Nanobody variants against a DUF3052 domain-containing protein

The target is a DUF3052 domain-containing protein from the Terrabacteria group.

Target sequence: MVDSPLIKKLCIKSGQRMIIINPPVGYMDLLGALPEGVELATELEGTFDFIHLFVQTISELENFAPKVISALKYDGMLWIAYPKRTSKVKTDIYRDVGWDVIENAGLRGVSQIAINDVWSALRFRPAERVGK

Starting nanobody sequence: QVQLVESGGGLVQPGGSLRLSCAASGRYFAVYMMNWVRQPPGKGLEWVSGIGWDSSKTTYADSVEGRFTIIRDNDKKMVYLQMTSLKTEDTAVYYCARTPMHQRVLWYEGQGTQVTVSS

Computed backbone of the complex, before any changes:
């Protein structure tokens, strides 16, 4: 089995404790096999090295943000996926719009990837770590 | 912008109790850790206590642990400091301060509330 390009794009590393929240149907098949030693949690409990959150609206983002961000280790890997403008999925989140709740938590967007034709993902880091 | 208002200070005798309040305004209160800091007369700021977004993580300076309790109400956007067994060393202006969850900088913007512990 060949590893999916998404494993590389998301920088999923062996031995990480991770959680994927609200993925679209079929996402785990698209992602493929996880690296050795990755613990994929089913509950948002404890502290995570890697959190991958899917949201369609600012309201969903605001609802999930406090608990998701508080569960992330300092400067852990945070990807937040949102629908592409070119998809037919209704959204009020865009690359430069809708992130106030994340920015008020002290995080800043640092890179973006395409997951597929429907979803983009934006990586966040603590503002003080940007450019380091 | 002033988004934090402290109240509830006063004059108390040693061994007494006092409850400080902090009213917050603005959006996204829940993504901040909240803190109490104090400034004793003629001294610099000293961190007193902190509380996470869901109240499950509370921390205290050694000098106040066991005597002070930090409390948070996200629905009312309030933070409290319940102080007991007060000592003259607790005399200070007390400030409510916020910290974004993933930054290491304390921001305080209120006027503070004076606590004086004296016989």
């Amino acid at each position: 089995m060949v590893d999916s390009p998404l494993i590389k794009k998301l920088c999923i590393k062996s031995g990480q404790r991770m959680i994927i929240i609200n993925p679209p149907v079929g996402y785990m098949d698209l992602l493929g096999a996880l690296p050795e030693g990755v613990e994929l949690a089913t509950e948002l409990e404890g502290t995570f090295d890697f959190i991958h959150l899917f949201v369609q609206t600012i309201s969903e983002l605001e609802n999930f943000a406090p608990k998701v961000i508080s569960a992330l280790k300092y400067d852990g890997m945070l990807w937040i996926a949102y629908p592409k403008r070119t998809s037919k999925v209704k959204t009020d989140i865009y690359r430069d719009v809708g992130w106030d709740v994340i920015e008020n938590a002290g995080l800043r967007g640092v890179s973006q990837i395409a997951i597929n034709d429907v979803w983009s993902a934006l990586r966040f880091r603590p503002a003080e770590r940007v450019g380091k | 912008q002033v988004q934090l208002v402290e109240s509830g200070g006063g004059l108390v005798q040693p061994g007494g109790s006092l409850r400080l309040s902090c009213a917050a305004s603005g959006r996204y209160f829940a993504v901040y850790m909240m803190n109490w800091v104090r400034q004793p007369p003629g001294k610099g700021l000293e961190w007193v206590s902190g509380i996470g977004w869901d109240s499950s993580k509370t921390t205290y300076a050694d000098s106040v642990e066991g005597r002070f309790t930090i409390i948070r109400d996200n629905d009312k956007k309030m933070v409290y400091l319940q102080m007991t067994s007060l000592k003259t060393e607790d005399t200070a202006v007390y400030y409510c301060a916020r910290t974004p969850m993933h930054q290491r900088v304390l921001w305080y913007e209120g006027q503070g509330t004076q606590v004086t512990v004296s016989s």

None of these nanobodies has been made or assayed, and all structures and binding effects are predictions.

The first variant carries the replacement Y28F in the nanobody, and predicted affinity falls sharply. Tyr28 hydrogen-bonds to target Glu62 and lies against target Asp100, Val101 and Asn104. Phenylalanine keeps the ring but lacks the hydroxyl, and the variant has no reliably modelled binding position. This suggests that the bond to Glu62 is an important anchor. The starting nanobody remains the parent sequence, the best so far and the basis for the next variant.

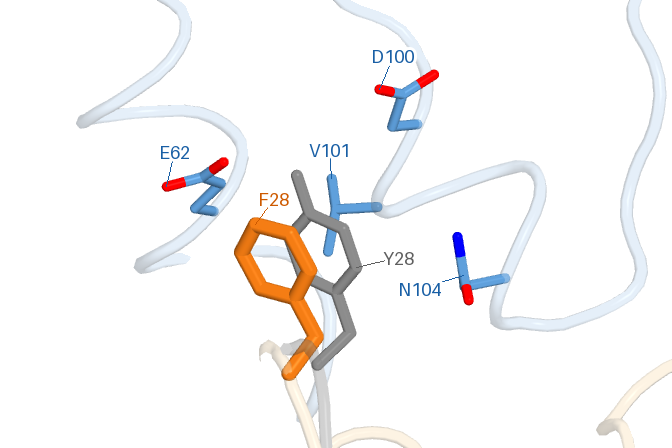
Y28F laid onto the parent's pose near target Glu62, Asp100, Val101 and Asn104, with the old side chain gray, the new one orange and target residues blue. Only one of the repeated predictions is pictured each time, with dashes for its possible hydrogen bonds; the description keeps to bonds found in a majority of the models.

With Y28R at the same position, predicted affinity again falls steeply. A positive side chain might seem suited to the target's acidic Glu62 and Asp100, but no dependable complex emerges. Flexible arginine probably cannot reproduce the way tyrosine fills this site while holding a hydrogen-bond donor in place.

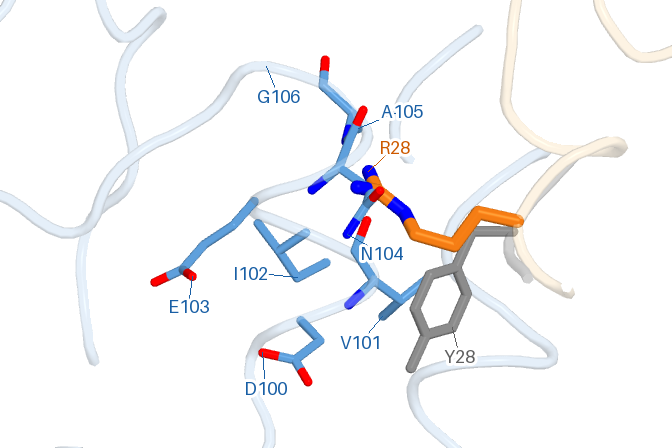
Y28R overlaid on the parent's pose, beside the target stretch from Asp100 to Gly106.

Predicted affinity falls with V31I. In the parent sequence, Val31 sits among target Pro66, Asn104 and Ala105, where two helical stretches come together. Isoleucine is only one carbon larger, so the space may be tight, although the variant's placement is too uncertain to show a clash. Valine stays.

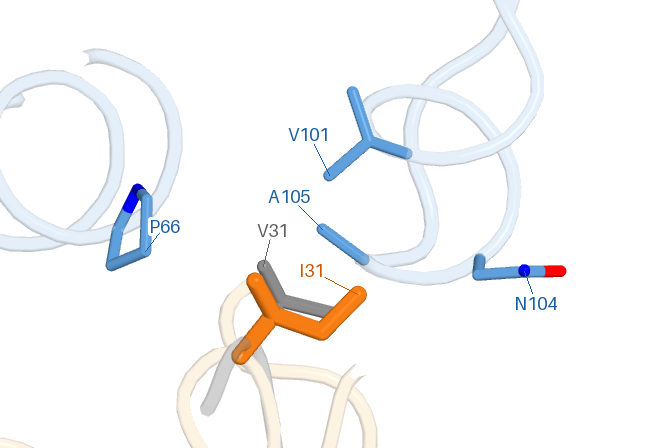
V31I with target Pro66, Val101, Asn104 and Ala105.

The next variant combines Y32F and P100A, and its predicted affinity falls far below the parent's. Binder Tyr32 normally hydrogen-bonds to target Asn104, while binder Pro100 rests on target Ala105. The pair of replacements removes a hydroxyl and a ring that restrains the loop backbone. The resulting complex is uncertain, and the loss cannot be assigned to either replacement alone.

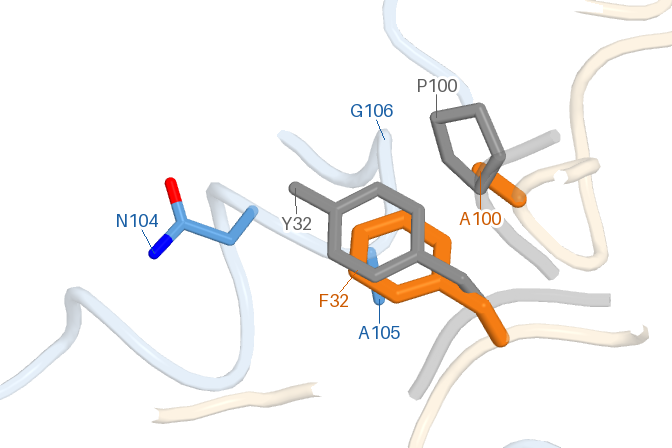
Y32F and P100A with target Asn104, Ala105 and Gly106.

A30Y makes predicted affinity rise sharply. Binder Ala30 touches only target Pro66, whereas tyrosine keeps that contact and reaches the backbone of target Glu62 with a hydrogen bond. Aromatic rings sit well against proline, and the added bond plausibly secures this loop to the helix. Other contacts shift too: binder His102 trades its bond to the backbone of target Ile69 for one to that of Asp75, and binder Trp53 and Met101 lose their packing against target Ser70. This variant becomes the parent sequence.

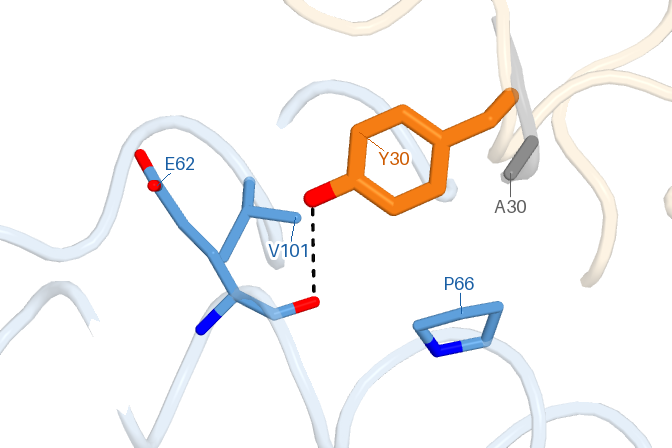
A30Y with target Glu62, Pro66 and Val101.

On this parent, R27I causes predicted affinity to fall. Binder Arg27 forms a salt bridge with target Glu62, which uncharged isoleucine cannot make. The nanobody is modelled in a different orientation, with Ile27 just grazing target Tyr74. The charge pair therefore seems to help set how the binder sits, and arginine is kept.

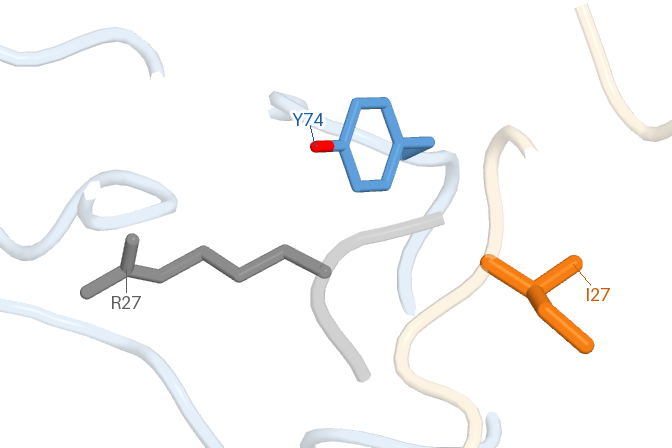
R27I near target Tyr74, with the parent binder laid onto the new pose.

When W53T and P100W are made together, predicted affinity falls a long way. Binder Trp53 covers target Pro66 and Lys67, and binder Pro100 lies close against target Ala105 and Gly106. Threonine offers much less surface at the first site, while tryptophan may be too bulky for the second. Without a trustworthy model of the complex, either explanation remains possible.

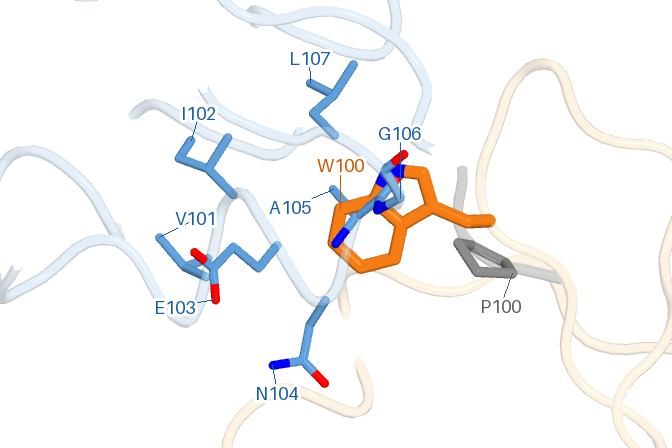
P100W superimposed on the parent's pose, alongside target residues Val101 to Leu107.

A variant with P100T alone shows a fall in predicted affinity. Threonine touches the same target residues as proline, Ala105 and Gly106, but its neighbours lose contacts. Binder Met101 leaves target Ala105, and binder His102 loses both target Leu72 and its bond to the Asp75 backbone. Proline's contribution is probably to shape the loop for the residues that follow it.

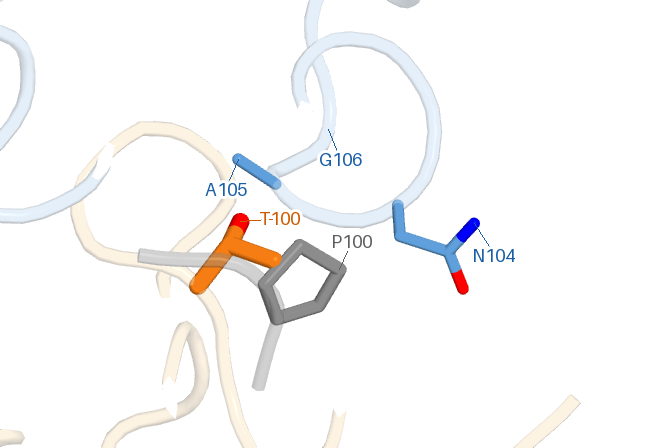
P100T with target Asn104, Ala105 and Gly106.

Y32F now appears by itself, and predicted affinity falls. Binder Tyr32 hydrogen-bonds to both the side chain and the backbone of target Asn104. Phenylalanine still leans on that residue but makes neither bond. With no other contacts changing, this is good evidence that the hydroxyl itself contributes.

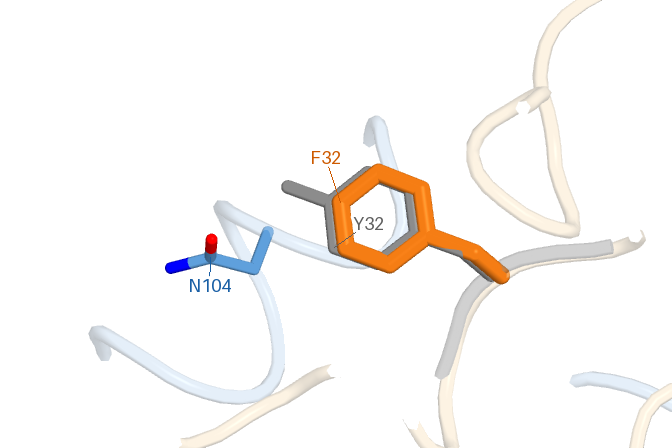
Y32F beside target Asn104.

For R104N, the fall in predicted affinity is large. Binder Arg104 lies against target Tyr74, and its backbone hydrogen-bonds to target Glu128. Asparagine at this position keeps no lasting contact with the target, and binder Met101 shifts from target Ala105 to Ser70. Arginine's long chain and flat, charged tip suit an aromatic partner, which the shorter amide probably cannot reach.

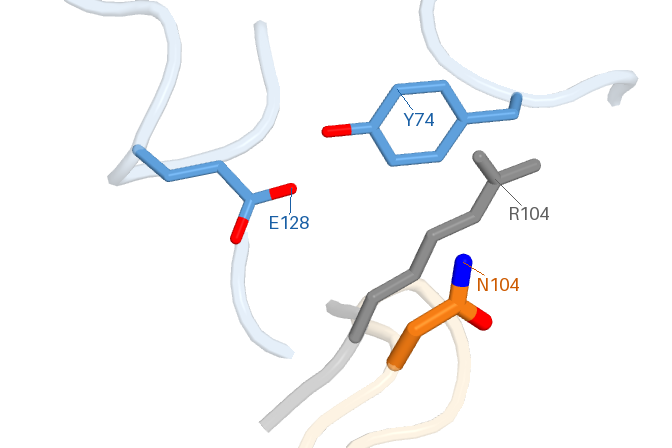
R104N with target Tyr74 and Glu128.

Pairing W53S with R104M also makes predicted affinity fall heavily. Serine lacks the broad ring that binder Trp53 lays over target Pro66 and Lys67. Methionine keeps much of arginine's length but offers target Tyr74 no positive charge. The variant cannot be placed with confidence, and the two effects cannot be separated.

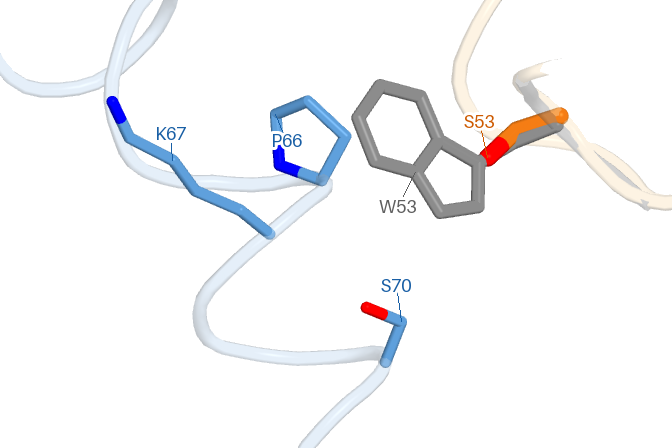
W53S laid onto the parent's pose, with target Pro66, Lys67 and Ser70.

Predicted affinity falls steeply with Q103L. In this parent, binder Gln103 touches target Gly106 and hydrogen-bonds to target Glu128. Leucine would put a branched, nonpolar group beside that carboxylate with no way to bond to it. That mismatch is a possible cause, but there is no reliable bound structure to confirm it.

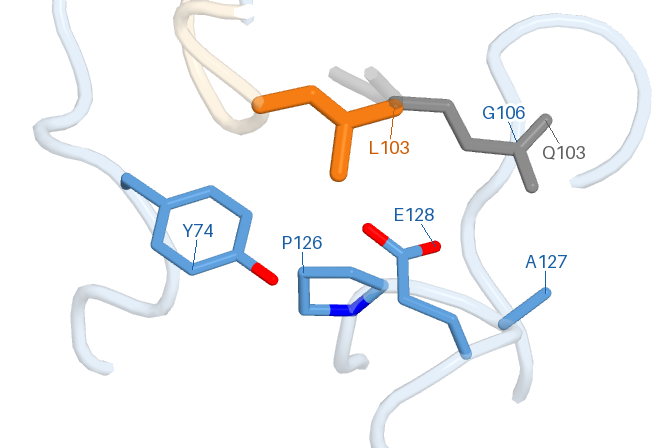
Q103L with target Tyr74, Gly106, Pro126, Ala127 and Glu128.

The double replacement Y28D and H102R brings another large fall in predicted affinity. Aspartate removes the ring of binder Tyr28 and brings negative charge toward target Glu62 and Asp100. Binder His102 nestles among target Ile69, Leu72, Tyr74, Leu107 and Pro126, bonding to the backbone of Lys73 and Asp75, in a space that arginine may overfill. No convincing complex is predicted, and either replacement could be responsible. The parent sequence still carries only A30Y.

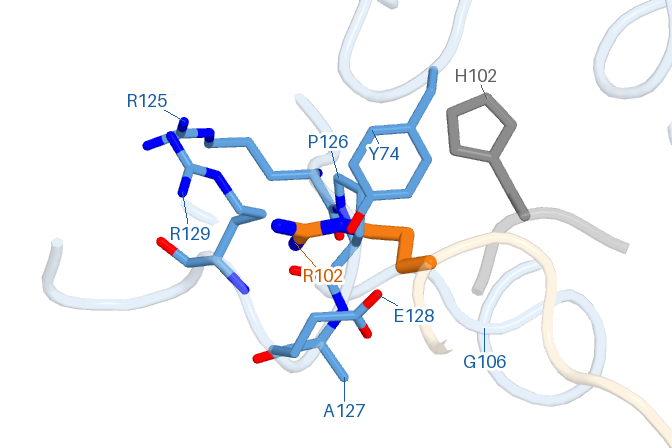
H102R overlaid on the parent's pose, near target Tyr74, Gly106 and Arg125 to Arg129.

With M101Y, predicted affinity rises. Binder Met101 contacts target Pro66, Ile69 and Ala105, whereas tyrosine settles against Ile69 and Ser70. Binder His102 regains its bond to the backbone of target Ile69 while leaving Tyr74, and binder Val31 loses target Asn104 and Ala105. A rigid ring may fit the helix surface better than flexible methionine, though this mix of gains and losses does not settle the cause. M101Y joins the parent sequence.

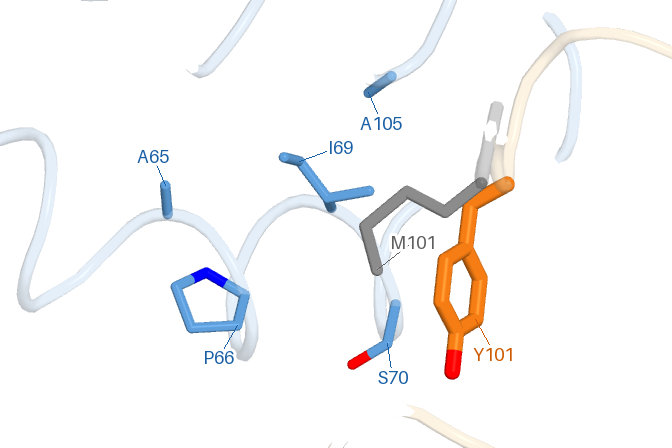
M101Y with target Ala65, Pro66, Ile69, Ser70 and Ala105.

Q103A and W107E come next, together, and predicted affinity rises again. In the Tyr101 parent, binder Gln103 no longer bonds to target Glu128 and only brushes Ala105 and Gly106, as does the alanine that replaces it. This may be why glutamine is dispensable here, despite the earlier result with leucine. Binder position 107 has no persistent target contact as either tryptophan or glutamate. The contacts do not explain the gain, and neither replacement can take the credit alone. Both are carried forward.

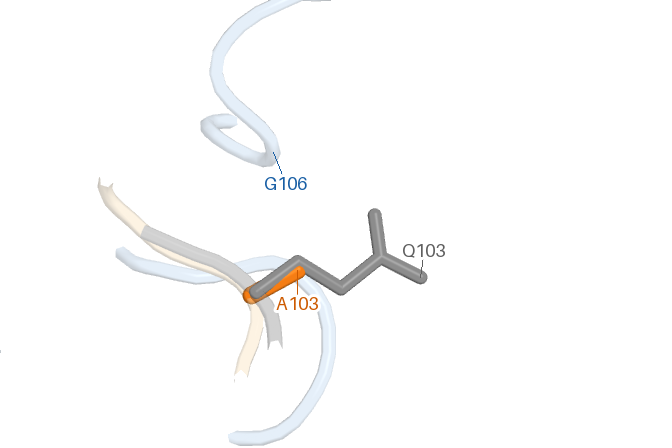
Q103A beside target Gly106.

Y30A restores the starting residue at that position, and predicted affinity falls sharply. Alanine still touches target Pro66, but the hydrogen bond to the backbone of target Glu62 is gone. Renewed contact between binder Val31 and target Asn104 does not compensate. Tyr30 thus appears to remain important after the replacements elsewhere in the nanobody.

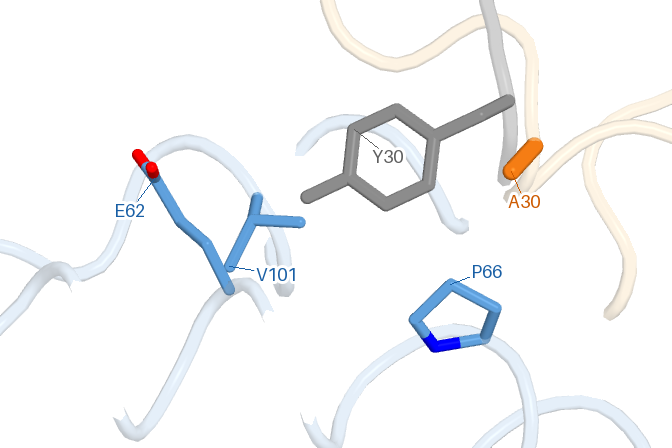
Y30A with target Glu62, Pro66 and Val101.

A large fall in predicted affinity follows R27S. Serine gives up the salt bridge with target Glu62 and makes only a glancing contact with target Asn104. Binder Tyr30 also loses its bond to the Glu62 backbone. As with isoleucine, the result suggests that Arg27 helps position the surrounding loop as well as supplying a charge.

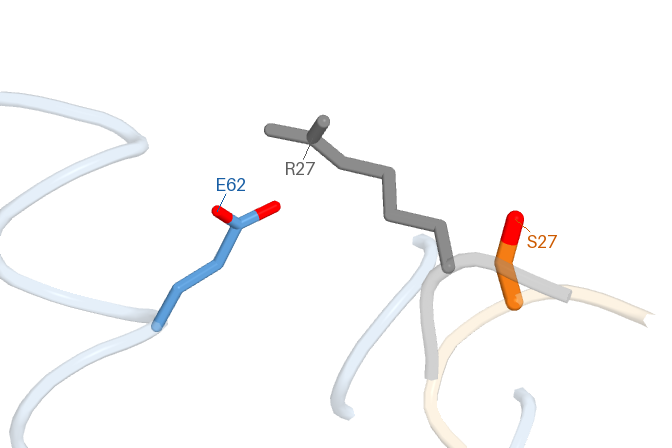
R27S beside target Glu62.

In the Y30K variant, predicted affinity falls. Lysine maintains contact with target Pro66 but does not bond to the Glu62 backbone or form a salt bridge with its side chain. Binder Val31 regains target Asn104 and Ala105, without making up the loss. Both lysine and alanine touch Pro66, so tyrosine's advantage probably lies in its ring shape and well-placed hydroxyl. The parent sequence is retained.

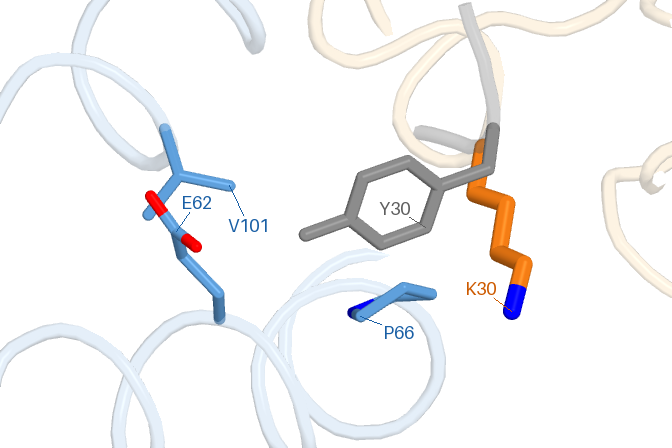
Y30K with target Glu62, Pro66 and Val101.

The best design overall carries A30Y, M101Y, Q103A and W107E. Its predicted affinity is far above that of the starting nanobody, and its interface is modelled with confidence.

Final nanobody sequence: QVQLVESGGGLVQPGGSLRLSCAASGRYFYVYMMNWVRQPPGKGLEWVSGIGWDSSKTTYADSVEGRFTIIRDNDKKMVYLQMTSLKTEDTAVYYCARTPYHARVLEYEGQGTQVTVSS

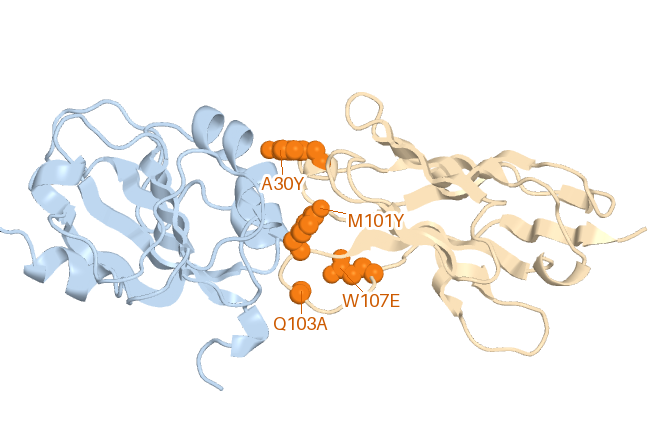
The whole final complex, with the target pale blue, the binder pale orange and side chains that differ from the start as orange spheres.

Against this target, the predictions favor a binder that surrounds target Glu62 with polar partners: Arg27 for a salt bridge, Tyr28 for a hydrogen bond to the side chain, and Tyr30 for one to the backbone. They also favor tyrosine at binder position 32, where the hydroxyl engages target Asn104. Along the target helix from Pro66 to Ser70, the preferred design places a compact Val31 and the aromatic Trp53 and Tyr101. Binder Pro100 appears to shape the loop that sets His102 against target Leu72 and Leu107 and pairs its backbone with target Ala105, while binder Arg104 reaches target Tyr74. The case for Trp53 and His102 rests mainly on their contacts, since neither is replaced alone. Binder Ala103 and Glu107 are favored as a pair, although they make little or no contact.

The predictions disfavor removing the hydroxyl at binder position 28 or 32, losing the arginine at 27 or 104, and exchanging Tyr30 for alanine or lysine. They also argue against isoleucine at 31, threonine at 100 and, at least alongside Met101, leucine at 103. Adding positive charge near the target's acidic residues is no substitute for the tyrosines at 28 and 30, where shape and hydrogen-bond geometry seem to matter more.